# Changing a nanobody against SUSD2

The target is human Sushi domain-containing protein 2 (SUSD2): RLASAFGDPHFVTFDGTNFTFNGRGEYVLLEAALTDLRVQARAQPGTMSNGTETRGTGLTAVAVQEGNSDVVEVRLANRTGGLEVLLNQEVLSFTEQSWMDLKGMFLSVAAGDRVSIMLASGAGLEVSVQGPFLSVSVLLPEKFLTHTHGLLGTLNNDPTDDFTLHSGRVLPPGTSPQELFLFGANWTVHNASSL

The starting nanobody, numbered sequentially along its chain, is: EVQLVESGGGLVQPGGSLRLSCAASGFKFNNYAMSWVRQAPGKGLEWIGRIYMKGSWEYNPSLKSLVTISRDNSKNTLYLQMNSLRAEDTATYYCAKGRYRNTPSGKLEPTFDYWGQGTTVTVSS

Computed backbone of the complex, before any changes:
């Protein structure tokens, strides 16, 4: 099952719910206790080619860890454009090969501007550049059914509970933009939980 | 061409220790995860463990108290330290290079595409 986040930032949940949440900070996209999978993203104003900031926000970095795997972050490169991949907070080079086998995950880089991550569980991420921001797609095998939380929603073939707060409270379908912002802000990453 | 040369095997008494080495050439050793595998006489292959490029590692749980895997990227060398050896640890020990492959179940599984010739360890009184 597929979920995505792109643009300013627009989210499509695993069960197909669409929403926009224009926050600033670090957010939980996905947590799945089944495999101890955690995906976090940073949303902030982008930097345009002329050095000025965009008016809205979008994703500029995404980080992932599953169980005791290595921690991988993919972020926009500050000065050269494209993507930068960090392994346990150290920058990786793909100049000599376009792929790496890491603890608990496989990475590959295509065309210098797309990073694919496959996790030991079979979960996958694809990250690409989209203007001043990242585009992120998350693919989950069926075994994750009923096991997901975060901005990408609950994977249970029922889109009516995709806006589940950290507490377990569910915002109803047809939630207003103001209530969607509360949902998004509810999944803020705090320093102690940051990858 | 990829070459993996194991060394350090030999005869050792039960309870003893042994350190095996694997000299690697023909590829960018620093960029690959590396594995140790063994084969006892008349048995199939048994995975011992795997070490990743920055020193993270994992091992067969049944062997975790007996083995330590390390690497020296500056010398293109992989090591296997074995302690408290038993007669059942008698085997040919191989280092191996291989990438993950995706399985039909969607799990990542390591492969063992390139092997050394092995070094034989005999644990006997």

All structures and binding outcomes here are computed predictions, not measurements.

1. Does changing the binder's Ala33 to His and Lys54 to Asn weaken the interaction? Yes, predicted binding falls sharply, so the starting design remains the reference. Ala33 in CDR1 has no steady contact, while Lys54 in CDR2 rests against target Leu87 and forms a salt bridge with Glu90. The mutant cannot be placed reliably, and the effects of its two changes cannot be separated.

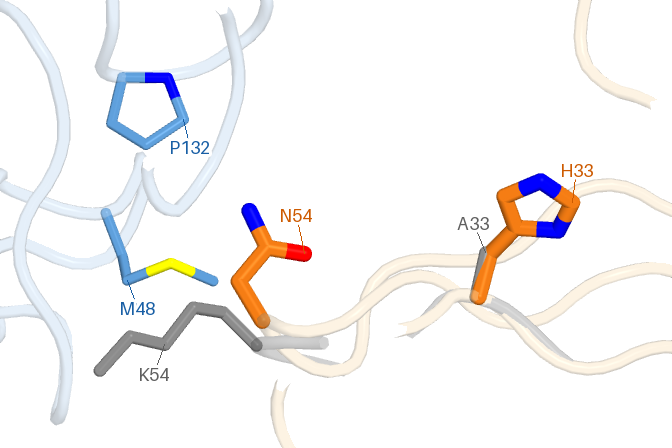
Ala33 to His and Lys54 to Asn near target Met48 and Pro132, with the old binder laid onto the new pose (old side chains gray, new ones orange, target residues blue). Dashes in these pictures mark polar contacts in a single prediction; the text counts only contacts that most of the models share.

2. Say we change Met53 to Ser and Pro110 to Tyr: gain, loss, or no real difference? A predicted gain, and this mutant becomes the reference. In CDR2, Met53 lies against target Met100 and Leu102, whereas Ser53 makes a backbone-to-backbone hydrogen bond with Asp101. Tyr110 in CDR3 brushes that same aspartate, where proline had no steady contact. CDR1 gains hydrogen bonds to target Gln97, although the Glu90 salt bridge goes. The smaller serine may let the backbones approach, but neither change is tested alone.

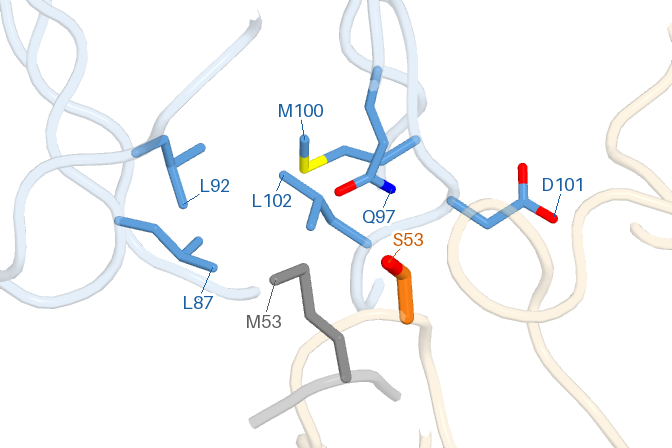
Met53 to Ser, with target Met100, Asp101 and Leu102.

3. After Lys54 to Asn alone, how well does the nanobody bind? Much less well than the reference, the prediction says. In the reference, Lys54 lies along target Leu87, Leu92, Met100 and Leu102 and hydrogen-bonds to Gln97. With asparagine, no dependable pose emerges. A short polar amide may suit this greasy patch less than lysine's long hydrocarbon stem.

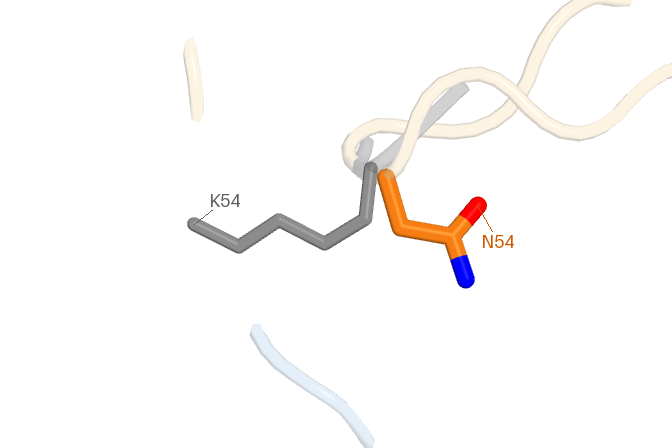
Lys54 to Asn, with the old binder laid onto the new pose.

4. Would you expect Ser53 to Met and Ser56 to Thr to loosen the binder's hold? Yes, the modelled hold loosens greatly. In the reference CDR2, Ser53 pairs with the backbone of target Asp101, and Ser56 hydrogen-bonds to target Asp70 and touches Lys103. Extra bulk could disturb either site, but the mutant's position is too uncertain to tell.

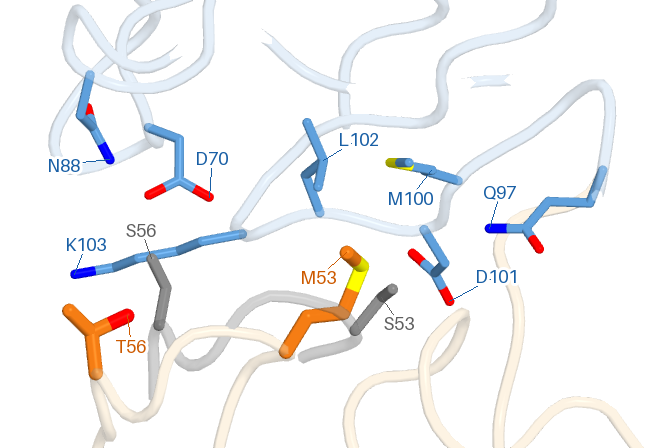
Ser53 to Met and Ser56 to Thr, with target Asp70, Asp101 and Lys103.

5. Does Lys54 to Glu weaken the interaction? Yes, it is predicted to weaken severely. No trustworthy arrangement replaces lysine's contacts with the target's leucines and Met100. As with asparagine, the cost may come from holding a polar group, now negatively charged, against a hydrophobic surface.

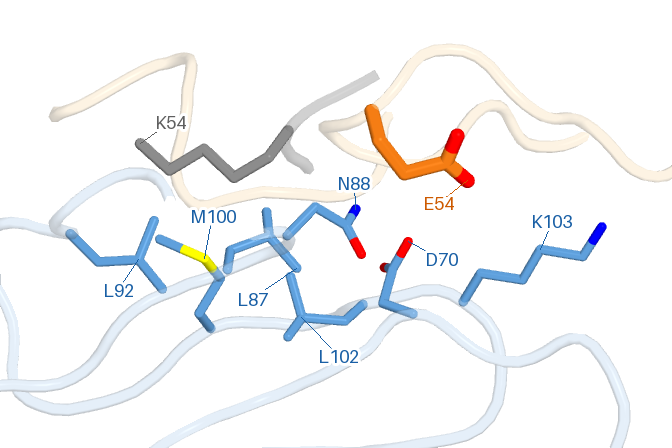
Lys54 to Glu, with target Leu87, Leu92, Met100 and Leu102.

6. Suppose we combine Ser53 to Met with Ser56 to Asn: gain, loss, or neither? A large predicted loss. The serines' bonds to target Asp101 and Asp70 give way to an unsettled complex. Methionine is shared with mutant 4, which casts suspicion on it, but both mutants also remove Ser56.

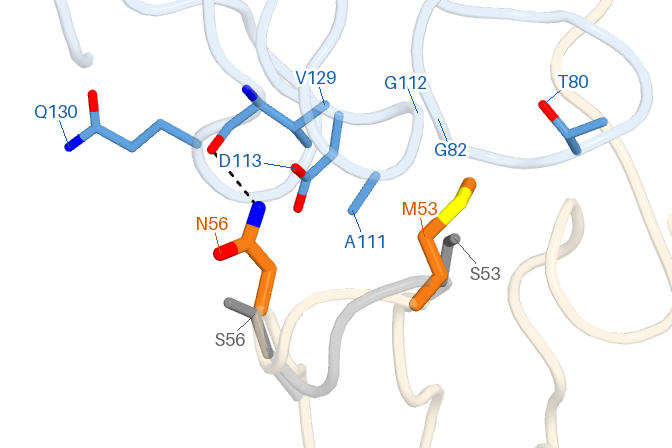
Ser53 to Met and Ser56 to Asn near target Thr80, Asp113 and Gln130, with the old binder laid onto the new pose.

7. With Ser53 to Met and Tyr110 to Ile, how does binding fare? It is expected to be far poorer. Both original residues meet target Asp101, and the mutant has no reliable placement. Ser56 is intact this time, which strengthens the case for a small residue at 53. Still, the starting design docks with Met53, so the accompanying changes may matter.

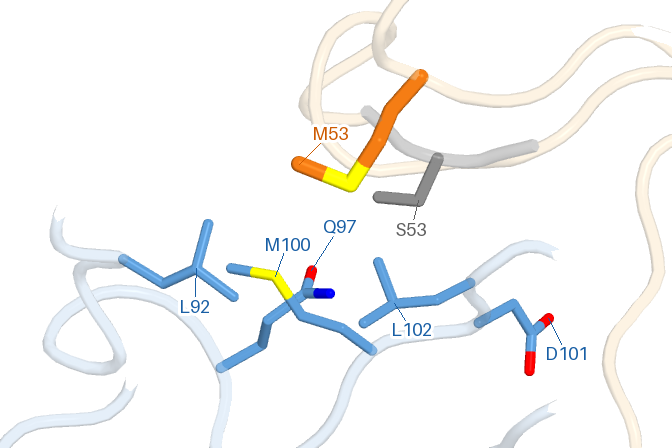
Ser53 to Met, with target Gln97, Met100, Asp101 and Leu102.

8. Would you expect Lys54 to Gly to loosen the hold? No, the predicted hold tightens, and this mutant becomes the reference. Glycine only grazes target Leu87, Met100 and Leu102, but other binder residues settle in: Ser53 against target Met100, Leu108 against Met105, and Tyr110 against Asp101. Lysine's contacts thus appear dispensable. Glycine may let the loop sit closer without pressing a polar group onto the patch, as asparagine or glutamate would.

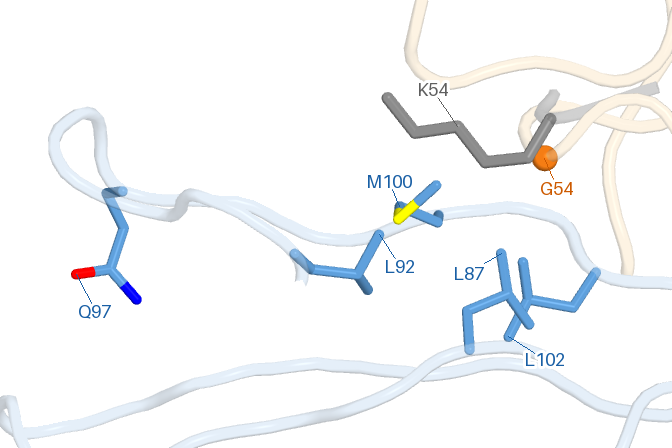
Lys54 to Gly, with target Leu87, Met100 and Leu102.

9. Do Tyr32 to Leu, Tyr100 to His and Gly106 to Leu weaken the interaction? Yes, the computed interaction is much weaker. Leu32 in CDR1 keeps the contact with target Trp99, and position 106 in CDR3 still only skims the surface. Tyr100, also in CDR3, lies against target Asp101, Met105 and Phe106 and hydrogen-bonds to the backbones of Leu102 and Gly104. Histidine bonds to Asp101 instead, giving up those backbone bonds and Met105. Its shorter reach is a plausible cause, though it is not isolated.

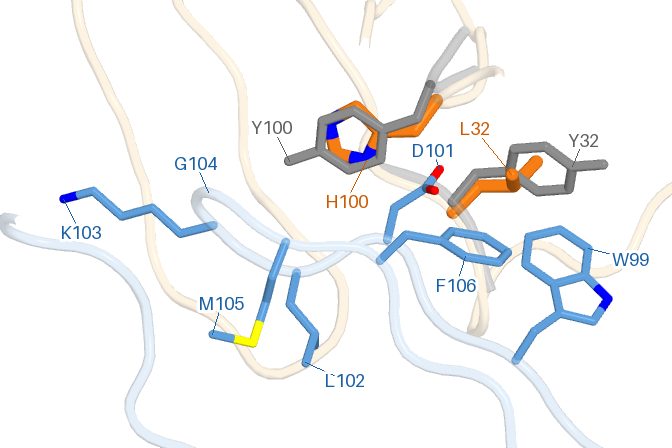
Tyr100 to His and Tyr32 to Leu, with target Trp99, Asp101, Met105 and Phe106.

10. Say we introduce Asn30 to Arg and Ser56 to Arg: gain, loss, or little difference? A large loss in predicted binding. Arg30 in CDR1 just reaches target Met100, where asparagine had no steady partner. Arg56 forms a salt bridge with target Asp70 and hydrogen bonds to Ser69 and Asn88. However, binder Trp57 and Glu58 lose target Lys103, and binder Tyr100 loses Met105. The long arginine at 56 may make its bonds at the expense of the surrounding fit.

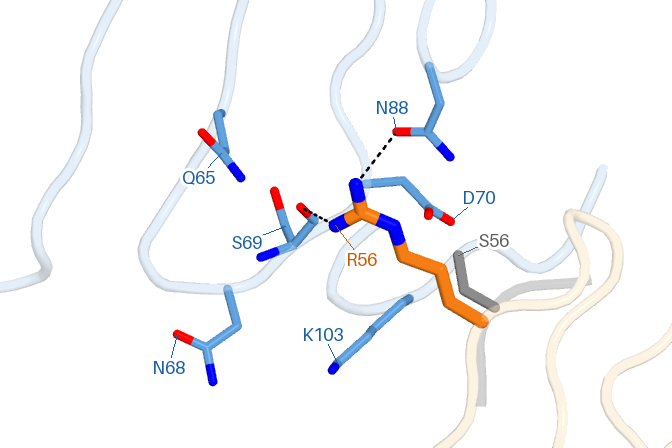
Ser56 to Arg, with target Ser69, Asp70, Asn88 and Lys103.

11. After Asn30 to Arg, Asn102 to Tyr and Lys107 to Thr, how well does it bind? Better, by prediction, and all three changes enter the reference. Arg30 now rests on target Gln97, suggesting that Arg56 was the trouble in mutant 10. In CDR3, Tyr102 lies against target Met118, which asparagine hardly reached, and Thr107 removes a positive charge near target Lys143. Fuller packing and less repulsion may both help, although binder Leu108 loses its contact with target Met105.

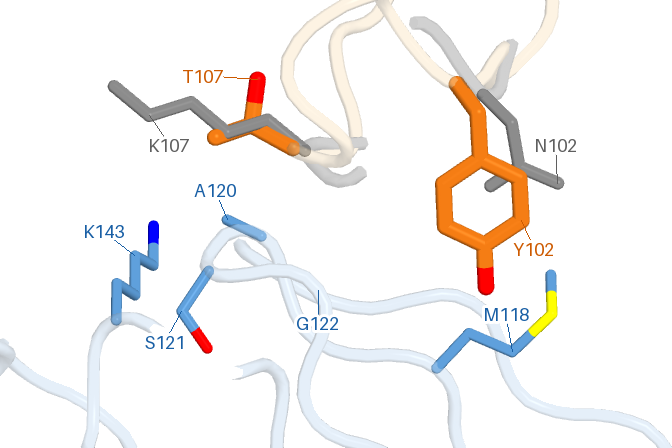
Lys107 to Thr and Asn102 to Tyr, with target Met118, Ser121 and Lys143.

12. Would Arg30 to Thr and Thr107 to Gln loosen the hold? No, the modelled hold is about the same, and the reference stays. Thr30 replaces packing against target Gln97 with a hydrogen bond to it. Gln107, like threonine, is neutral and lightly touches target Ala120, Ser121, Gly122 and Lys143. Both positions seem to allow some variety.

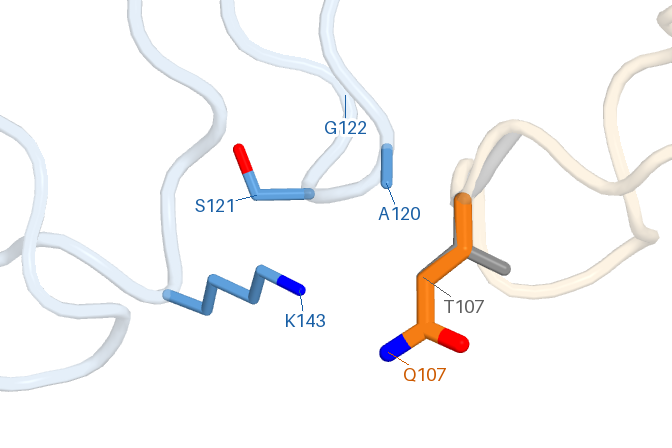
Thr107 to Gln, with target Ala120, Ser121, Gly122 and Lys143.

13. Do Tyr32 to Trp and Gly106 to Asn weaken the interaction? Yes, the predicted interaction weakens. Trp32 still meets target Trp99, and Asn106 still skims target Ser121 and Gly122. Binder Asn31 trades its hydrogen bond to target Gln97 for simple contact, but these small shifts do not clearly explain the loss.

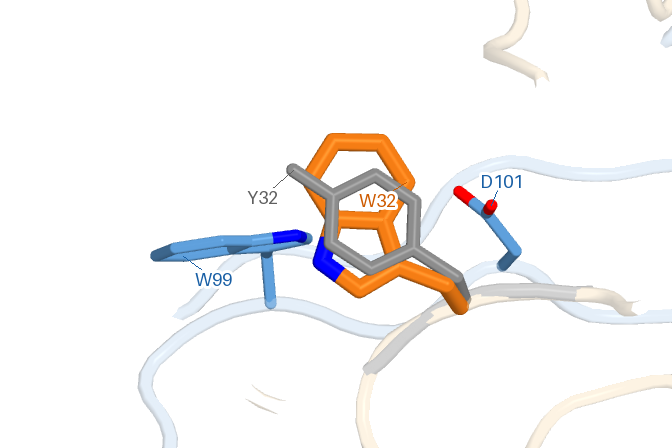
Tyr32 to Trp, with target Trp99 and Asp101.

14. Say we change Gly106 to His: gain, loss, or neither? No real difference is predicted, so the reference stays. Histidine leans on target Pro141, where glycine brushed Ser121 and Gly122, while hydrogen bonds to target Gln97 and Lys103 disappear elsewhere. This tolerance of bulk hints that the losses in mutants 9 and 13 arise from their other changes.

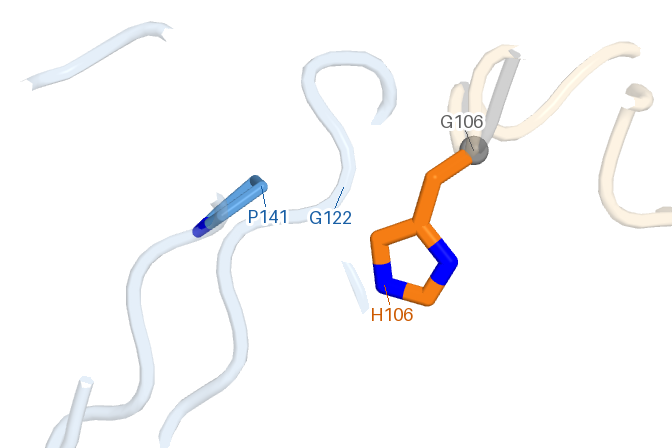
Gly106 to His, with target Gly122 and Pro141.

The best design overall is mutant 11, predicted to bind far better than the start. It carries Asn30 to Arg, Met53 to Ser, Lys54 to Gly, Asn102 to Tyr, Lys107 to Thr and Pro110 to Tyr.

Its sequence is: EVQLVESGGGLVQPGGSLRLSCAASGFKFRNYAMSWVRQAPGKGLEWIGRIYSGGSWEYNPSLKSLVTISRDNSKNTLYLQMNSLRAEDTATYYCAKGRYRYTPSGTLEYTFDYWGQGTTVTVSS

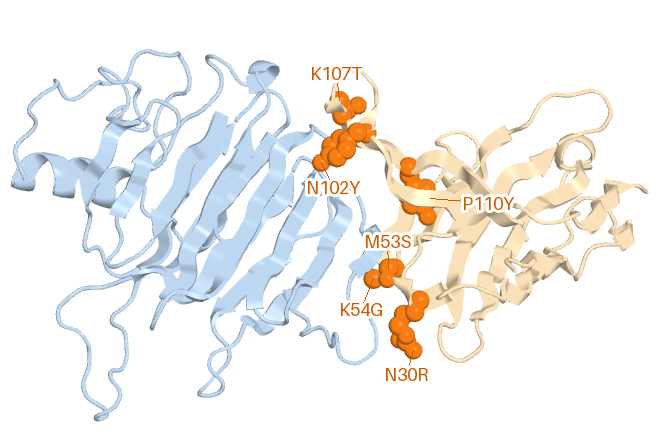
The whole final complex, with the target pale blue, the binder pale orange and side chains that differ from the start as orange spheres.

The predictions favor a binder that fits closely along the target's stretch from Trp99 to Phe106. Target Asp101 is the hub, bonded by the backbones of binder Asn31, Ala33 and Ser53, and by Tyr110. Binder tyrosines supply much of the packing: Tyr32 on target Trp99, Tyr52 on Leu102 and Lys103, Tyr100 on Met105 and Phe106, and Tyr102 on Met118. Binder Leu108 adds a hydrophobic contact with target Met118 through Ala120.

In the binder's CDR2, the predictions favor small residues: serine at 53 and 56 and glycine at 54. They also lean toward a neutral residue at 107, near target Lys143. They argue against asparagine or glutamate at 54 and, less directly because those changes come in combinations, against enlarging 53 or 56 or replacing Tyr32 or Tyr100.